# A nanobody against ApaG, mutation by mutation

How does a binder cover a greasy patch ringed by charges? This site on ApaG from Portibacter lies largely on β-strands, where tryptophan, proline and valine sit among arginines, lysines and glutamates. Burying the former risks taking water away from the latter.

Target sequence: MSRFLIPDIVVKPKARYEQMHSFPHLSKFVHSYHIKIENQSEMVVQLISRHWFIVNGFGEVREVEGVGVIGKQPVIGPGEFYEYDSWSPINTEIGKMYGSFTMLNVGENQIFEVEVPEFKLNADHIAN

Starting nanobody (VHH): EVQLVESGGGLVQAGGSLRLSCVASGITYRLLQLAWYRQPPGNERDWVATINPRKSEYADSVKGRFTVSRDNAKNTLYLQMNSLEPEDTATYYCWDDVESIWGQGTLVTVSS

A model of the two together, with the target as the first chain:
Amino acid sequence: MSRFLIPDIVVKPKARYEQMHSFPHLSKFVHSYHIKIENQSEMVVQLISRHWFIVNGFGEVREVEGVGVIGKQPVIGPGEFYEYDSWSPINTEIGKMYGSFTMLNVGENQIFEVEVPEFKLNADHIAN
Amino acid sequence: EVQLVESGGGLVQAGGSLRLSCVASGITYRLLQLAWYRQPPGNERDWVATINPRKSEYADSVKGRFTVSRDNAKNTLYLQMNSLEPEDTATYYCWDDVESIWGQGTLVTVSS
């Protein structure tokens, strides 16, 4: 048993295909994505690191793991949220992304993991 | 593996200019979201500028003096620094947000 209380953190990802920045003839399909991290707990939390799994249309998995997000480790107070945008290139017209955040419950000095729901990375001409 | 290598740092007098380069290596690498940070001696890393396909953004302390740009054909990010002040003295780092990779840094010293 790891912890007394686990903060209720909700993560809402949303992706968009970036046609104007993609080069299909070079197998470069670029997406931007928006992440909203809602702290629905009564506790103060801090984002420490992220771990992404990016899966292409062939089932190949690329992992990205690093400290913070966009170079930051935001502190999120009770009932507050943090939002950011980033980019994910893949080499196929179809793909998906999922992962997790490692977070710190500041008051309890306790590390915990928050899952990011899977979201699609599909080029616009595939959607419909 | 993707790697970032900065160059162009050095000693310059106040009021002078320098151009920093950050070369990205990796077969399929593409400059999507990149930033410059700096770490003054004895201090934390501070954000300087960010560039992505839509826009460039700057810290207030460098607006009008610094310009970030990129050359996708060379996989290179640039930081043009003009009207340098002693307070700009720092190690400058390139950061790739997509790959979560820092460069090794290049030292800029601005003397009065």

Numbering runs sequentially along each chain and follows no antibody scheme. All structures and binding effects here are computational predictions, not measurements. Each variant is built on and compared with the template, the best design so far.

## 1. D97V+E99V+S100L

Three polar CDR3 residues turn hydrophobic. D97 hydrogen-bonds to target S86 and, through backbone, to target R50. E99 forms a salt bridge with target R62, and S100 hydrogen-bonds to R50.

The variant scores far below the template, with no reliable pose. Stripping polar partners from the arginines is a plausible cause, though the mutations cannot be judged separately.

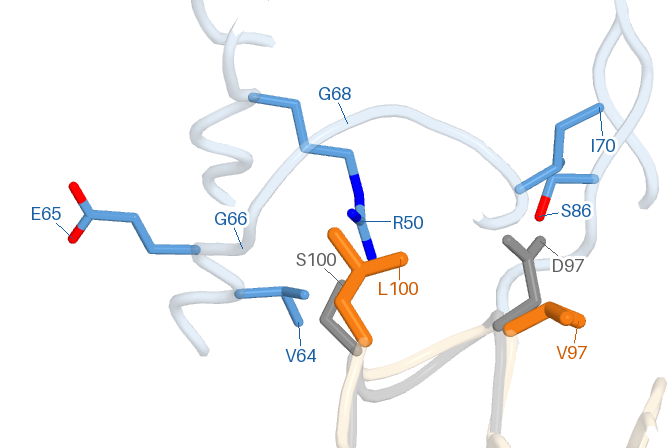
D97V and S100L, overlaid on the template's pose near target R50, E65 and S86, with old side chains gray, new ones orange and target residues blue. Only one of the repeated predictions is pictured each time, with dashes for its possible hydrogen bonds; the text counts only contacts that most of the models share.

## 2. Y29W

Y29, in CDR1, has no consistent contact with the target.

With tryptophan, the modelled interface improves, and this becomes the template. W29 rests against target K28 and P89, probably because the larger ring reaches surface that tyrosine misses. Binder R54 also gains a hydrogen bond to target S32, while binder R30 meets target P89 and approaches the like-charged R62.

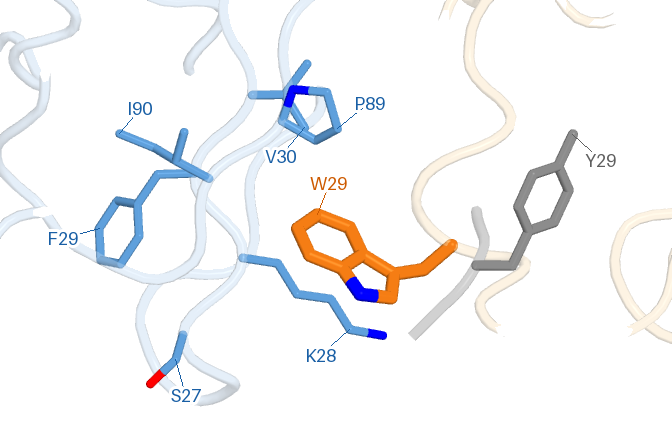
Y29W beside target K28, V30 and P89.

## 3. N52D

N52, in CDR2, lies against target W87. Aspartate keeps its shape and adds a charge.

The prediction is essentially unchanged, so the template stays. D52 still touches W87. Binder W29 gains target N91, while binder R54 and V98 lose target S32 and P89, respectively. The charge seems tolerated here.

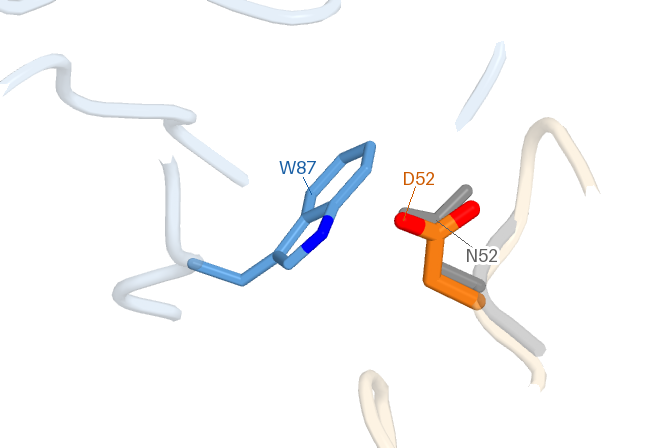
N52D next to target W87.

## 4. W29F+R30H+D97Y

In CDR1, W29 covers target K28 and P89, and R30 leans on target R62 and P89. In CDR3, D97 hydrogen-bonds to target R50, S86 and the backbone of I70.

This variant is predicted to bind much worse and is dropped. No convincing pose emerges, and with two loops altered, the loss cannot be assigned to one mutation.

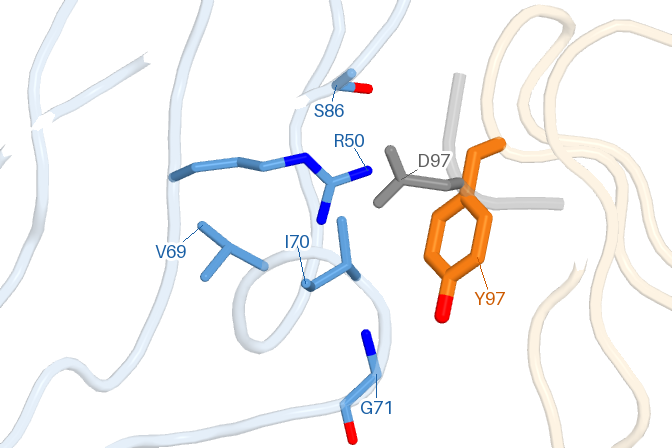
D97Y among target R50, I70, G71 and S86.

## 5. R30G+Q33H+S100I

R30 touches target R62 and P89. Q33, also in CDR1, lies against target W87 and hydrogen-bonds to it, while S100 bonds to target R50.

The variant comes out behind in the prediction and is set aside. H33 contacts target I70, S86 and W87, and I100 meets V64, but G30 only grazes K28. Binder L32 loses W87, and D97 loses its bonds to R50 and I70. The new contacts apparently fail to repay these losses.

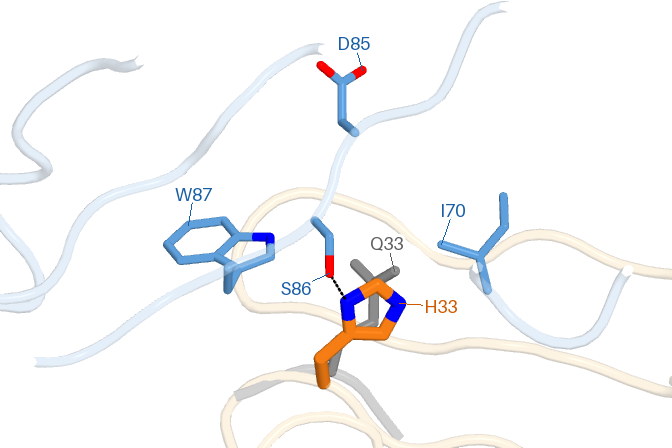
Q33H near target I70, S86 and W87.

## 6. W29Q+P53W+E99D

W29 rests on target K28 and P89, P53 in CDR2 sits against target H21 and W87, and E99 pairs with target R62.

The modelled interface deteriorates sharply, leaving no dependable pose, and the template stands. Losing a ring, crowding the proline's spot or shortening the acid could each contribute.

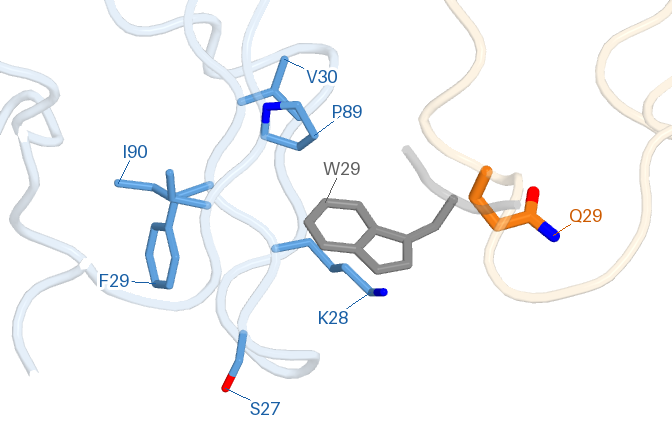
W29Q beside target K28, V30 and P89.

## 7. W95Y

W95, at the base of CDR3, only brushes target R50, I70 and G71.

Tyrosine scores above the template and is carried forward. Y95 hydrogen-bonds to R50. Its hydroxyl can accept a bond from arginine, which tryptophan's ring nitrogen cannot, and this probably explains the gain.

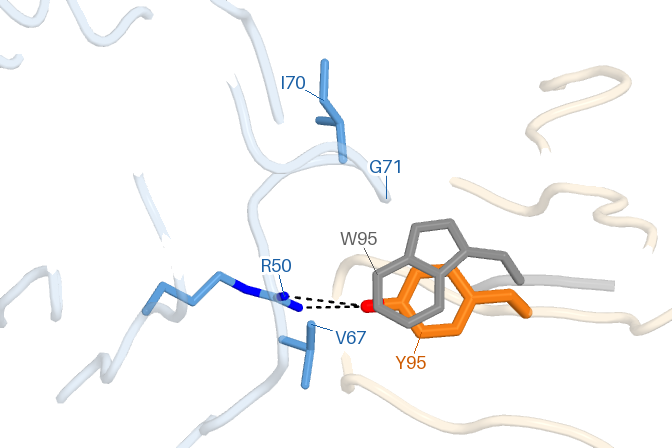
W95Y near target R50, I70 and G71.

## 8. T50S+N52D+E57D

All three mutations fall in CDR2. Binder T50 and E57 have no lasting target contacts, and N52 lies against target W87.

The combination is predicted to bind better and becomes the template. D57 forms a salt bridge with target K72, D52 adds a hydrogen bond to W87, and S50 grazes target I70. Framework W47 now meets K72, while binder Q33 loosens from W87. Engaging K72 is a plausible benefit, but no single mutation can take the credit, and N52D alone was neutral.

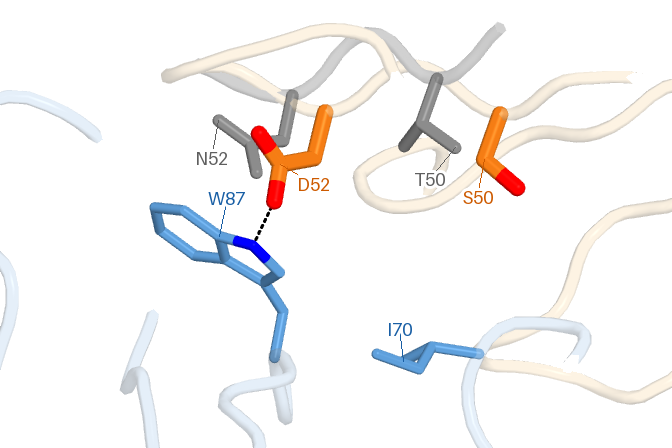
N52D and T50S near target W87 and I70.

## 9. D52I

D52 touches target W87 and hydrogen-bonds to it. Isoleucine offers a branched hydrocarbon instead.

The variant falls far behind in the prediction and is discarded. I52 keeps no stable contact, binder R54 loses its salt bridge to target E18, and W47 leaves target K72. Even beside a tryptophan, this position seems to need a small polar group, perhaps to keep CDR2 seated.

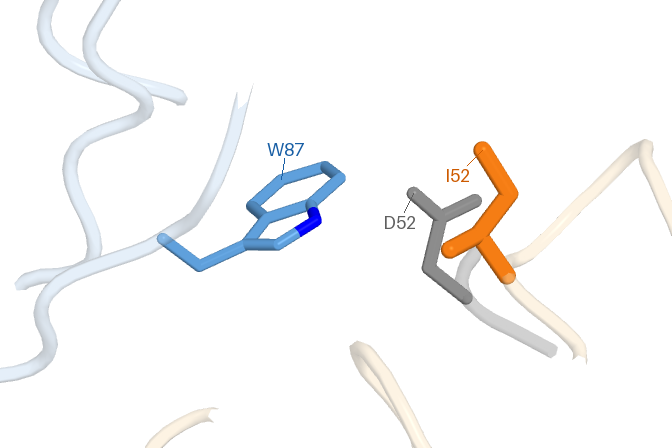
D52I next to target W87.

## 10. P53A+R54N+Y95T

All three side chains shrink. P53 contacts target H21 and W87. R54 lies on W87 and pairs with target E18, close to the positive R16. Y95 bonds to target R50.

Predicted binding is much worse, with no trustworthy pose, so the template is kept. Removing packing and polar partners together probably leaves too little to hold the nanobody in place.

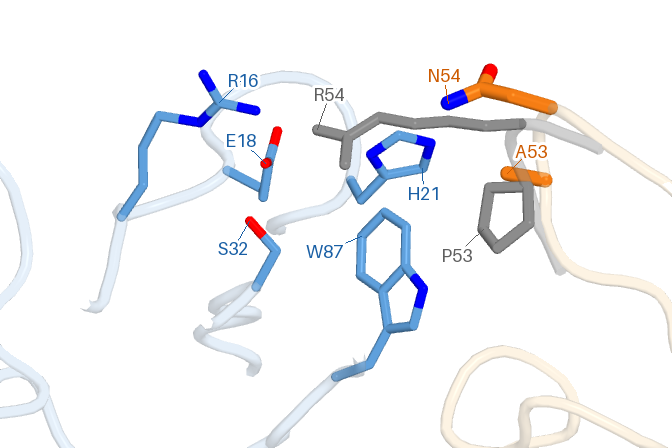
R54N and P53A, superimposed on the template's pose near target R16, E18, H21 and W87.

## 11. D52E

D52, hydrogen-bonded to target W87, is lengthened by one methylene and keeps its charge.

The variant scores well below the template and is rejected. E52 scarcely reaches W87, and the hydrogen bond is gone. Since asparagine is tolerated here and glutamate is not, length and geometry appear to matter more than charge.

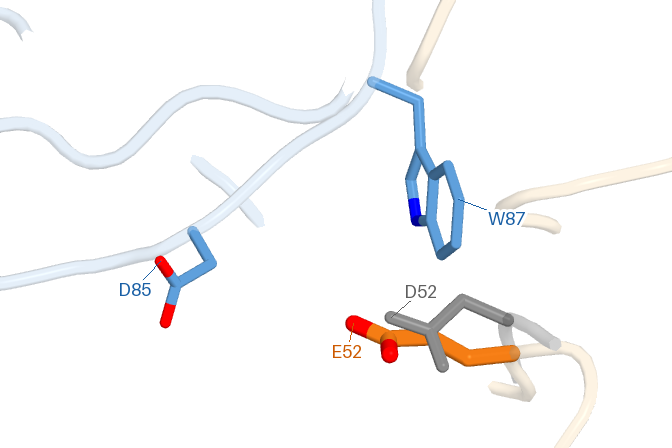
D52E near target D85 and W87.

## 12. Q33F+D52K+P53V

Q33 now only skims target I70 and W87. D52 bonds to W87, and P53 fits against target H21 and W87.

The modelled interface deteriorates badly, and the template remains. No pose is credible enough to interpret. A long lysine conflicts with the apparent preference at binder position 52, though the other mutations may also contribute.

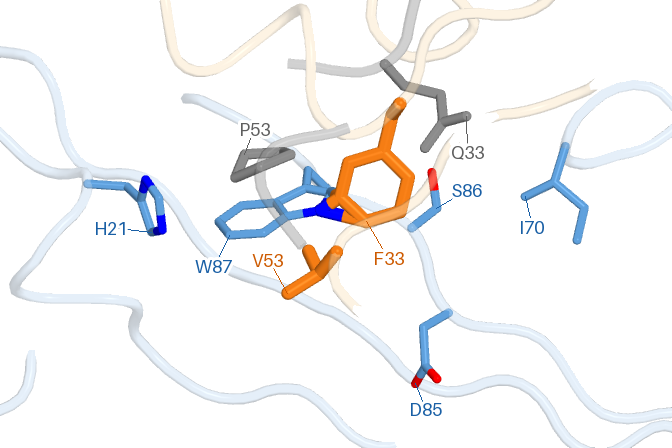
Q33F and P53V around target H21, I70 and W87.

## 13. D97Y

In this template, D97 holds target R50 through both a salt bridge and a backbone hydrogen bond.

Tyrosine comes out far behind in the prediction and is not kept. Y97 retains the backbone bond, lies against target I70 and G71, and bonds to G71's backbone. Binder Q33 gains target S86 and W87, but the salt bridge disappears, as does W47's contact with target K72. Extra packing seems a poor exchange for an acid beside R50, consistent with variants 1 and 4.

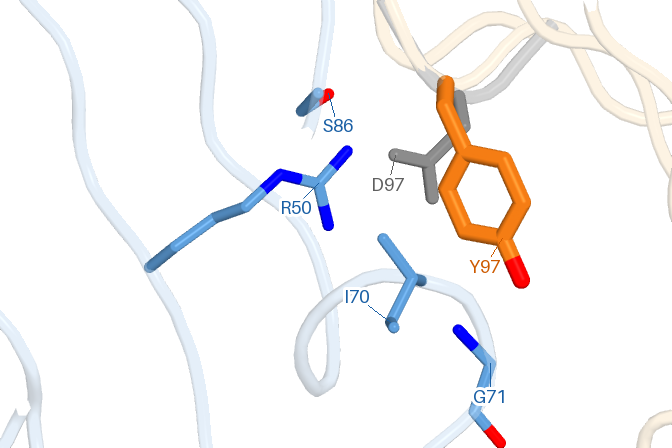
D97Y beside target R50, I70, G71 and S86.

## 14. P53E

P53 sits against target H21 and W87. Glutamate replaces its rigid ring with a flexible acid.

The variant is predicted to bind far worse, and the template holds. E53 touches the same residues, yet binder D52 loses its bond to W87 and R30 leaves target P89. Proline may be shaping the loop for its neighbours, or the added charge may be costly to bury.

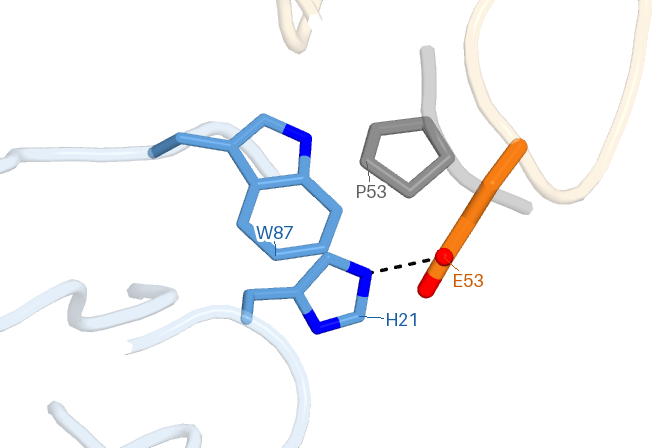
P53E against target H21 and W87.

## 15. L32F+Y95I+V98M

L32, in CDR1, covers target V30, W87 and P89. V98, in CDR3, shares W87 and P89, and Y95 bonds to target R50.

This variant scores far below the template and goes no further. The nanobody docks differently: F32 and I95 have no persistent contacts, while M98 lies among target residues including Y33, W52, I54 and V64. The larger side chains may not fit the original patch, but losing the tyrosine's bond could matter too.

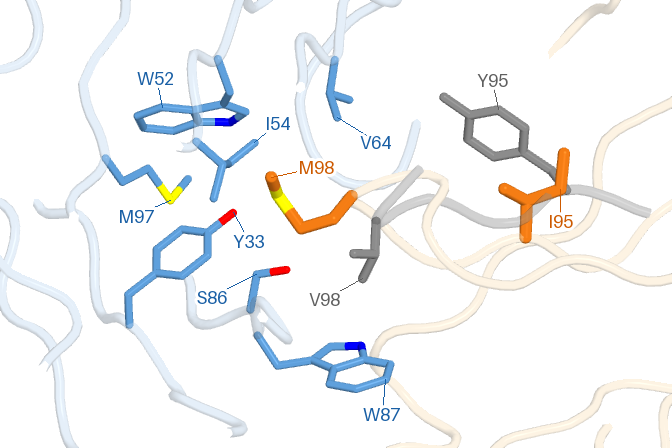
V98M and Y95I, with target Y33, W52, I54, V64 and W87.

## 16. R54K

R54 lies on target W87 and pairs with target E18, near R16.

Lysine leaves the modelled interface about level, and the template keeps arginine. K54 makes the same contacts, suggesting that either long, positive side chain serves.

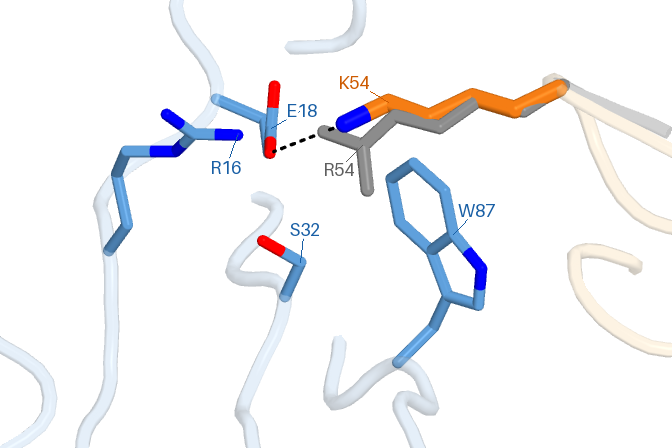
R54K among target R16, E18 and W87.

## What this target wants

The best design comes from variant 8. It carries Y29W+T50S+N52D+E57D+W95Y and is predicted to bind far better than the starting nanobody.

Final sequence: EVQLVESGGGLVQAGGSLRLSCVASGITWRLLQLAWYRQPPGNERDWVASIDPRKSDYADSVKGRFTVSRDNAKNTLYLQMNSLEPEDTATYYCYDDVESIWGQGTLVTVSS

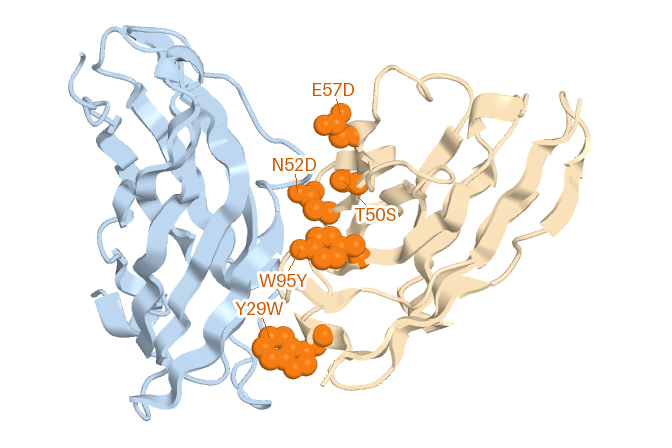
The final complex, with the target pale blue, the binder pale orange and side chains that differ from the start shown as orange spheres.

The predictions favor close cover of target W87 and P89. Binder L32 and V98 supply compact hydrophobic side chains, though neither was tested alone. Tryptophan at binder position 29 extends the cover toward target K28, and proline at 53 fits against target H21 and W87. Position 52 appears to need a short polar residue, aspartate or asparagine.

Around this core, the predictions favor partners for the target's charges: an acid at binder position 97 and tyrosine at 95 for R50, and arginine or lysine at 54 for E18. Binder D57 and E99 pair with target K72 and R62, although their separate contributions are untested.

They disfavor lengthening position 52 or making it hydrophobic, replacing P53 with an acid, and trading CDR3's polar contacts for hydrophobic bulk. On this surface, additional contacts can accompany worse predicted binding when they cost a well-placed polar partner.